# Redesigning a minibinder for an alanine racemase domain protein

The target is an alanine racemase N-terminal domain-containing protein from unclassified Candidatus Omnitrophota.

Target sequence: MERKMEAAGKKMETFIQVNTSGERTKFGISPQEVDEFVDEVLKTKCCEFLGFMTMAPLTNEEDIIRSCFRKLREIRDRVSERLNTRLYLSMGMSNDYQIAVEEGADFLRIGRAIFGGEI

Starting binder: QRARLERPSSILIRIDDDLADQGTGVVRVEFYDDETGDLIGSFEIERARVTPAELVEIIERLLALLQ

Modelled complex:
Amino acid sequence: MERKMEAAGKKMETFIQVNTSGERTKFGISPQEVDEFVDEVLKTKCCEFLGFMTMAPLTNEEDIIRSCFRKLREIRDRVSERLNTRLYLSMGMSNDYQIAVEEGADFLRIGRAIFGGEI
Amino acid sequence: QRARLERPSSILIRIDDDLADQGTGVVRVEFYDDETGDLIGSFEIERARVTPAELVEIIERLLALLQ
Repeated sequence: MERKMEAAGKKMETFIQVNTSGERTKFGISPQEVDEFVDEVLKTKCCEFLGFMTMAPLTNEEDIIRSCFRKLREIRDRVSERLNTRLYLSMGMSNDYQIAVEEGADFLRIGRAIFGGEI
Repeated sequence: QRARLERPSSILIRIDDDLADQGTGVVRVEFYDDETGDLIGSFEIERARVTPAELVEIIERLLALLQ
């Protein structure tokens, strides 16, 4: 499933959401569908394709979280090379943004976990 | 006040490391209201002087201020 970042004033900035965890309840296309979906997004005139997004499982297992983010980075790197363009990684939320930064995230989404002083 | 809990529903953080190619690079970090797309704040730091862990620490401090 595609997740869009709303930006003031211009084209609709677009990330392709990929299910990197294999969880059936998570949104996103499978890694095997990426190239076909990228080709479809590139045909869309109103969207600026910025890269890929994923959500890691809610778990304390840091290796699992890191594996999900590395998989997205590997997908981004391969597609970026195929298209010869800079693509970005949108990954990392309140419970795992530290790992996401370590794995090269370009965009993080931090929710209301700030409420109460936790991140 | 219930409104304050909904007002900061989420913050989008962009980490822009593109500025570094000339050997004097910086990492620019931008904070956006995820719902409106408005830029809330930003900072720059020399890439050579920050590790990922230090960058996270700075982000955490600034998130506390954006309450």

Every structure and outcome here is computed by a prediction model, with nothing measured in a lab.

## Step 1: G37->E + E60->V

Per the model, G37->E + E60->V probably leaves recognition of the target about the same. A binder loop gains a negative charge and the third helix loses one. Neither version can be placed reliably on the target, so there are no contacts to compare. The starting design remains the current lead.

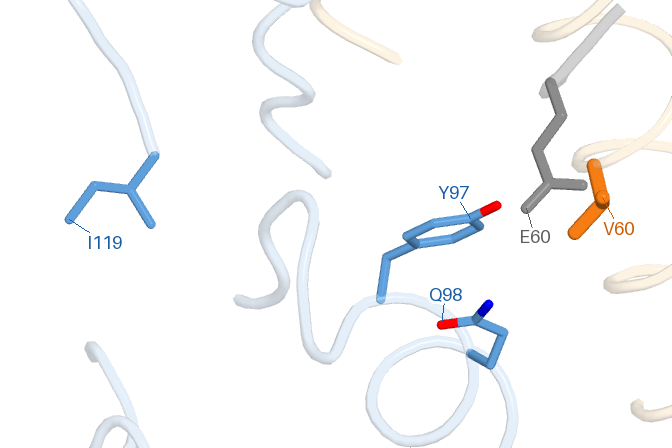
E60->V near target Y97, Q98 and I119, with the old side chain gray, the new one orange and target residues blue. In every panel, a dashed line is a polar contact in that particular model; the discussion ignores those that don't recur across predictions.

## Step 2: I11->Q + I15->Y

I11->Q + I15->Y leaves the binder's predicted hold on the target much as it was. Two isoleucines in its first strand become a polar glutamine and a bulky tyrosine. With no dependable binding arrangement before or after, this says little about either position, and neither replacement is kept.

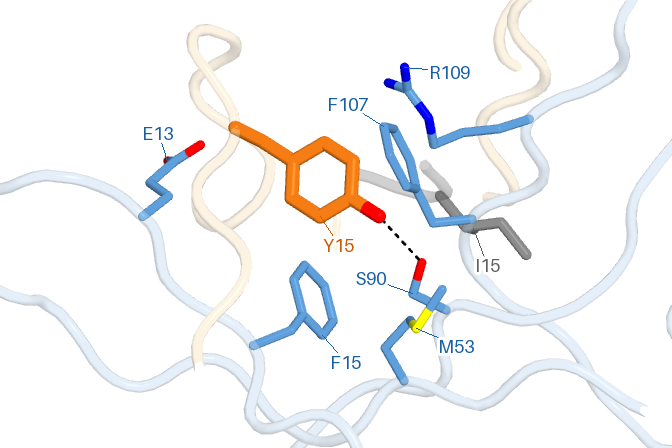
I15->Y near target F15, M53, F107 and R109, with the old binder laid onto the new pose.

## Step 3: L5->N + D18->A

The computed outcome of L5->N + D18->A is no real change in binding. The binder's first helix becomes more polar and its second loses an acidic side chain. Its placement is still uncertain, and the current lead stays.

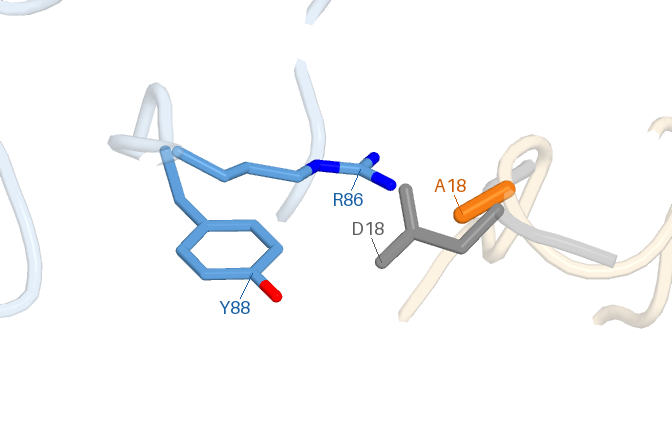
D18->A beside target R86 and Y88.

## Step 4: R4->L + L12->I + R14->M + L63->A

R4->L + L12->I + R14->M + L63->A likely makes a looser binder, the model suggests. The set removes positive charges from the first helix and strand, reshapes a strand leucine and shortens another in the third helix. No trustworthy contacts are available to explain the loss, and all four replacements are dropped.

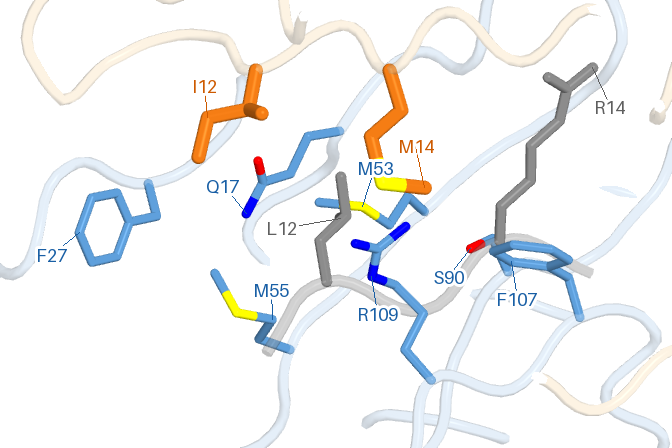
L12->I and R14->M near target M53, M55, F107 and R109, with the old binder laid onto the new pose.

## Step 5: P8->V + D17->N

With P8->V + D17->N, predicted binding improves. The binder now settles into a defined position, although V8, in a loop, makes no consistent target contact and N17, in the second helix, only grazes target R86 and D106.

Removing proline may free the backbone leading into the first strand, while neutralizing the aspartate may ease repulsion from target D106. Either could be responsible, and both enter the current lead.

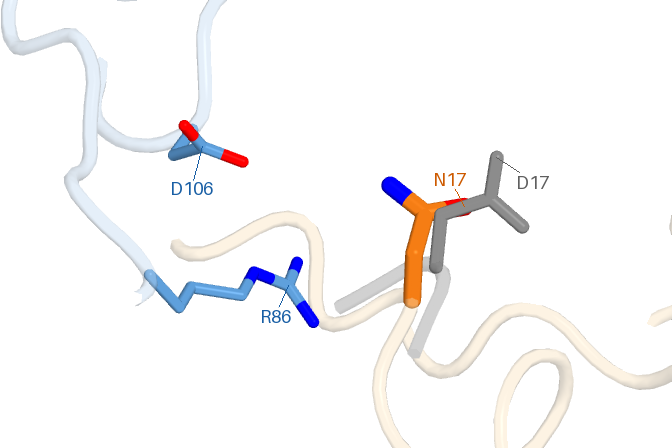
D17->N beside target R86 and D106.

## Step 6: I11->D + Q67->W

According to the structural model, I11->D + Q67->W decreases binding. In the current lead, binder I11 forms a backbone hydrogen bond with the backbone of target I110, as paired strands do. Both I11 and the binder's terminal Q67 rest against target R112.

The variant has no reliable placement. Aspartate is a poor strand former and may unsettle the pairing, though the large tryptophan could also be at fault. The pair is discarded.

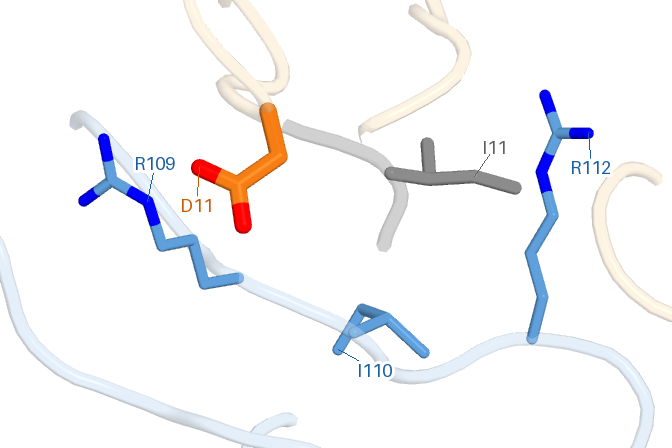
I11->D near target R109, I110 and R112, with the variant laid onto the earlier pose.

## Step 7: S10->L + I13->A

Per the model, S10->L + I13->A probably impairs recognition severely. Both positions lie in the binder's first strand. S10 brushes target I110, G111 and R112, while I13 pairs with the backbone of target L108 and packs against that residue.

Afterward, the model cannot position the binder with confidence. Leucine may crowd the space that serine occupies, and alanine may leave a hydrophobic gap. The current lead is unchanged.

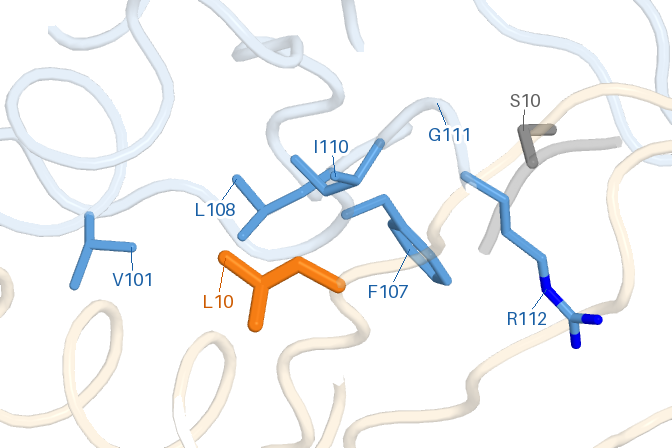
S10->L with target residues including I110, G111 and R112, with the variant laid onto the earlier pose.

## Step 8: S10->A + L12->F

S10->A + L12->F leaves the modelled hold looser than the current lead's. Binder L12 lies against target F107 and R109, and the variant loses this defined arrangement. A rigid aromatic ring may fit there less well than leucine. However, this step and the previous one both remove S10, so the serine may matter despite its light contacts. Neither replacement is kept.

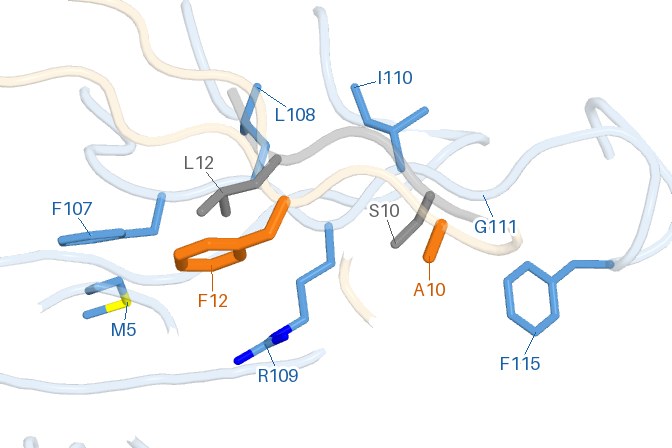
L12->F and S10->A along the target stretch from F107 to G111.

## Step 9: R14->Q

The predicted outcome of R14->Q is essentially unchanged binding. Either side chain at this strand position packs against target F107, suggesting that the contact needs no positive charge.

The binder does shift. Its I15 moves its packing from target V101 to D106, and its N17 gains hydrogen bonds to target D106 and the A105 backbone. Meanwhile, binder D21 and D34 lose their salt bridges to target R86 and R109, respectively. These changes may cancel out. R14 stays.

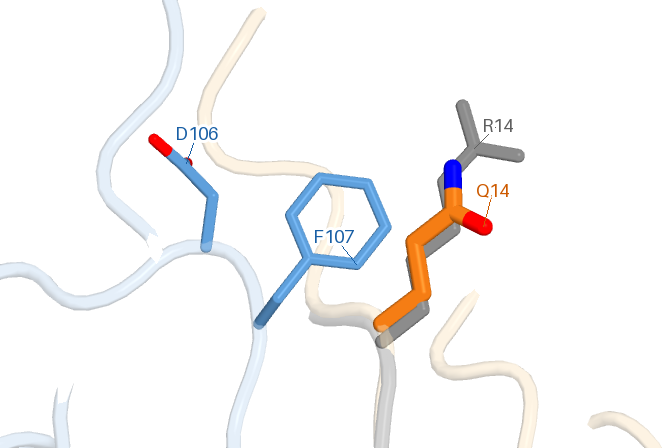
R14->Q beside target D106 and F107.

## Step 10: N17->H + E60->Y

N17->H + E60->Y is expected to make the binder neither tighter nor looser. Histidine skims target R86 and D106 just as asparagine does. In the third helix, binder E60 packs against target Y97 and hydrogen-bonds to Q98, whereas tyrosine hardly reaches Y97. Binder I15 also loses contact with target V101.

The lost contacts bring no evident penalty, hinting that those of E60 are dispensable. The pair is not carried forward.

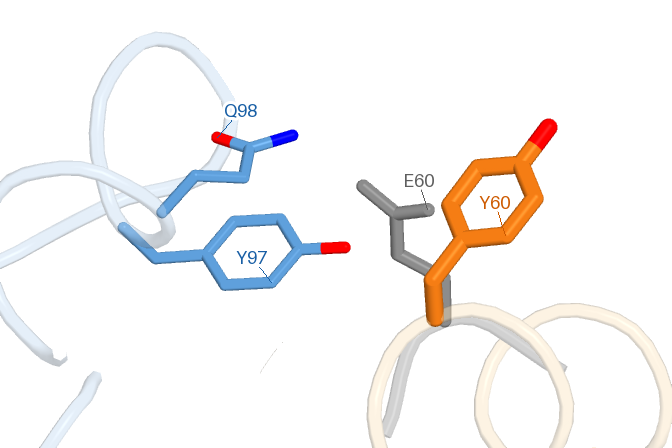
E60->Y beside target Y97 and Q98.

## Step 11: S9->E + E54->R

With S9->E + E54->R, computed binding improves. Binder loop position 9 keeps its backbone pairing with target R112, and position 54, in the third helix, has no lasting target contact in either form.

The new contacts appear elsewhere on that helix: L55 meets target V101 and L63 meets target F115, while binder I15 leaves V101. The helix may be seated better against these hydrophobic residues, though neither replacement can be credited alone. Both join the current lead.

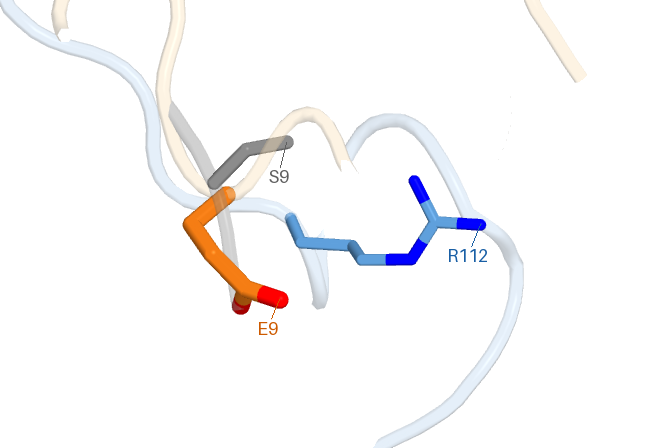
S9->E beside target R112.

## Step 12: I11->V

According to the structural model, I11->V increases binding. Valine preserves both the backbone bond to target I110 and the packing against target F115. At the binder's tail, L66 now reaches target F115 and Q67 reaches target G116.

Valine is one carbon smaller than isoleucine but keeps the branching near the backbone that suits strands. It plausibly maintains the pairing while letting the tail approach. V11 is carried forward.

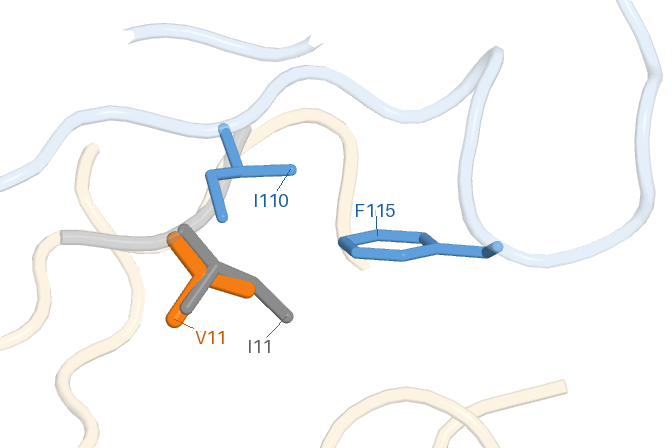
I11->V beside target I110 and F115.

## Step 13: I15->N + D34->Q

The model indicates that I15->N + D34->Q probably impairs recognition by a wide margin. In the current lead, I15 pairs with the backbone of target D106, and the loop residue D34 lies against target R109 and forms a salt bridge with it.

The variant finds no convincing position. Glutamine cannot supply the salt bridge's charge, and asparagine puts a polar group where the strand had a hydrophobic one. Either could hurt, and both are dropped.

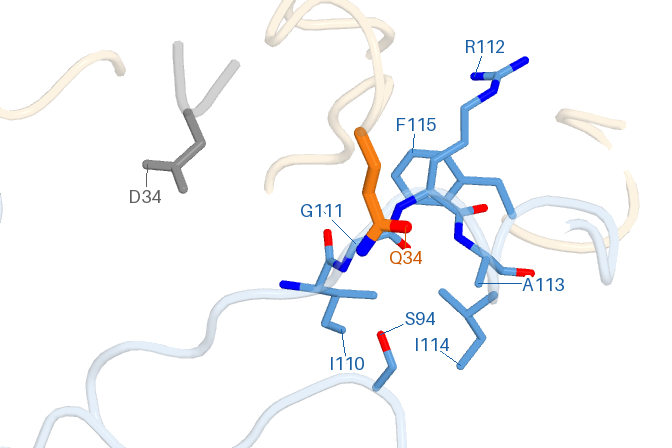
D34->Q with target S94 and I110 through F115, with the variant laid onto the earlier pose.

## Step 14: P52->A

P52->A leaves the predicted hold about where it was. Proline, early in the binder's third helix, touches target E102, and alanine touches both E102 and V101. The proline ring seems unnecessary for this contact, but the added packing brings no clear benefit. The current lead keeps P52.

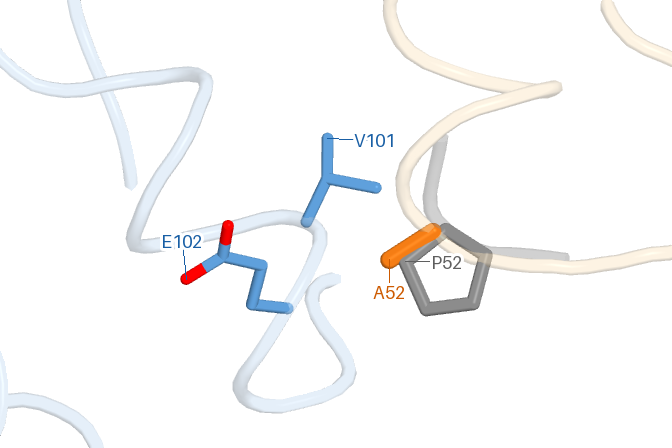
P52->A beside target V101 and E102.

## Step 15: E6->S + I13->V + V56->I + L63->V

The modelled outcome of E6->S + I13->V + V56->I + L63->V is a gain in binding. Where E6 in the first helix had no stable contact, S6 hydrogen-bonds through its backbone to target R112. So do binder L5 and L66, bringing both ends of the chain onto that arginine.

Binder V13 retains its pairing and packing with target L108 but loses I110. Binder I56 covers target Q98 and V101 as valine did, and V63 exchanges target I110 and F115 for Y97. Binder V11 and Q67 lose their packing against target F115 and G116, respectively, and E60 loses a hydrogen bond to target Y97.

The bonds around R112 may outweigh these losses, but no single replacement is isolated. All four enter the current lead.

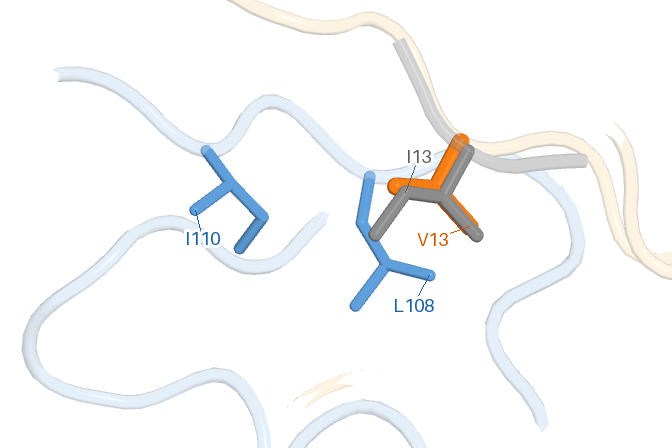
I13->V beside target L108 and I110.

## Step 16: A48->R

A48->R likely makes the binder neither tighter nor looser in the model. Neither side chain at this loop position engages the target consistently, which fits the flat result. Binder S6 loses its backbone bond to target R112, suggesting that this bond alone is not decisive. A48 stays.

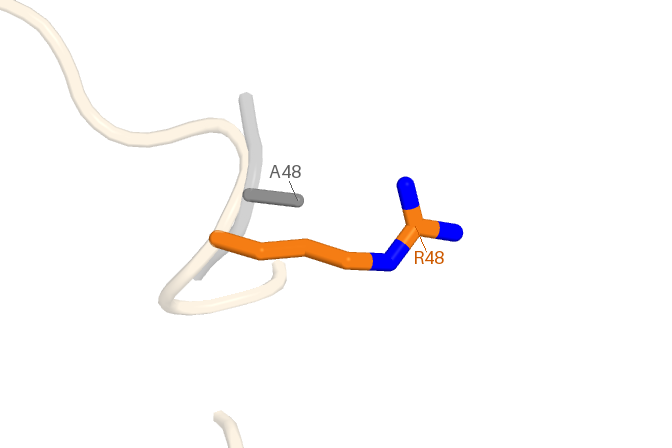
A48->R, with no target residue close enough to draw.

## Step 17: I15->T

With I15->T, predicted binding deteriorates sharply. Threonine keeps the strand's pairing with target D106 and adds hydrogen bonds to the backbones of target A105 and D106. Binder D16 gains a salt bridge to target R86, while N17 bonds to the backbone of target V101 and touches G104.

These added contacts do not explain the loss. Isoleucine's hydrophobic bulk may support the strand or the binder's core in a way that a smaller, polar residue cannot. The current lead keeps I15.

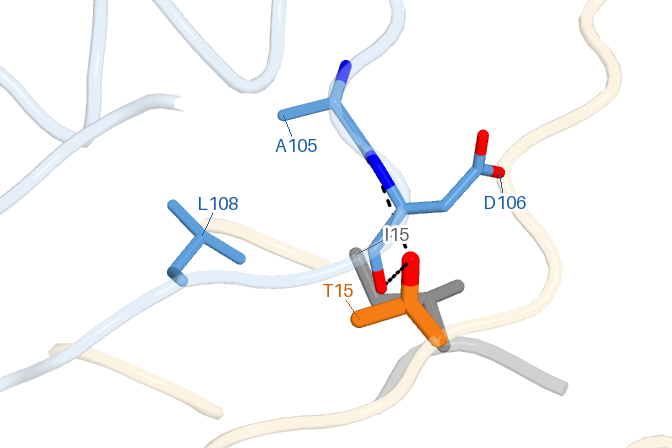
I15->T beside target A105, D106 and L108.

## Step 18: L62->F + V63->L

According to the structural model, L62->F + V63->L increases binding. In the third helix, position 62 gives up its contact with target I110, while the restored L63 leaves target Y97 and packs against I110 and F115 again. Binder E60 regains its hydrogen bond to target Y97.

Leucine's longer reach may suit this hydrophobic patch, with the earlier L63->V having been offset by its companions. F62 has no steady target contact but could help indirectly. Both replacements are kept.

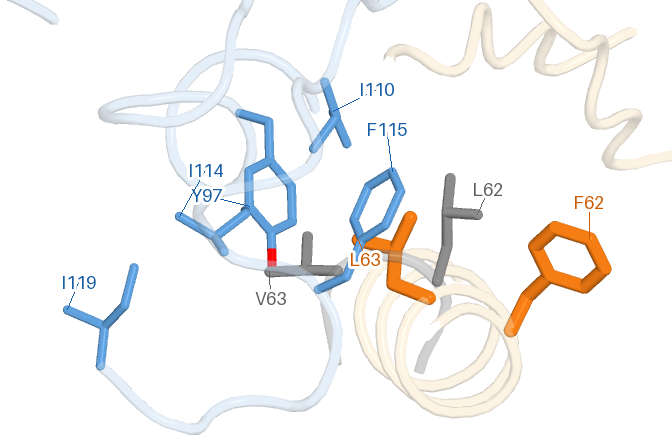
V63->L and L62->F near target Y97, I110, I114, F115 and I119.

## The resulting design

The best design is the one from step 18, predicted to bind far better than the start. It carries E6->S + P8->V + S9->E + I11->V + I13->V + D17->N + E54->R + V56->I + L62->F.

Final binder: QRARLSRVESVLVRIDNDLADQGTGVVRVEFYDDETGDLIGSFEIERARVTPARLIEIIERFLALLQ

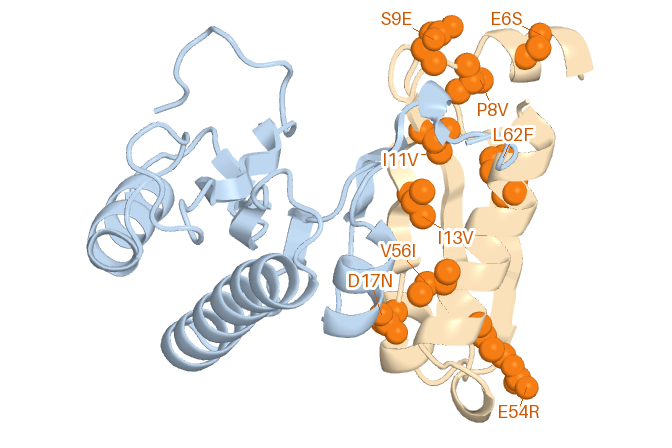
The final complex, with the target pale blue, the binder pale orange and side chains that differ from the start as orange spheres.

## What this target wants from a binder

The predictions favor a strand that pairs with the target's own: binder V11, V13 and I15 bond to the backbones of target I110, L108 and D106. Branched hydrophobic side chains suit these positions, with the clearest evidence for valine over isoleucine at 11 and isoleucine over threonine at 15. Between them, L12 and R14 cover target F107, and glutamine also serves at 14.

The favored third helix presents aliphatic side chains: L55 and I56 to target V101, I59 to target Y97, and L63 to target I110 and F115. Around this center, the backbone at binder positions 5, 6, 8, 9 and 66 holds target R112. Acidic D18 and D21 meet target R86, and D34 meets target R109, although none of these acids is tested alone.

The predictions argue against a small polar residue at binder position 15, even one that adds hydrogen bonds. More tentatively, because the replacements come in groups, they discourage aspartate at 11, alanine at 13, and replacing S10, L12 or D34.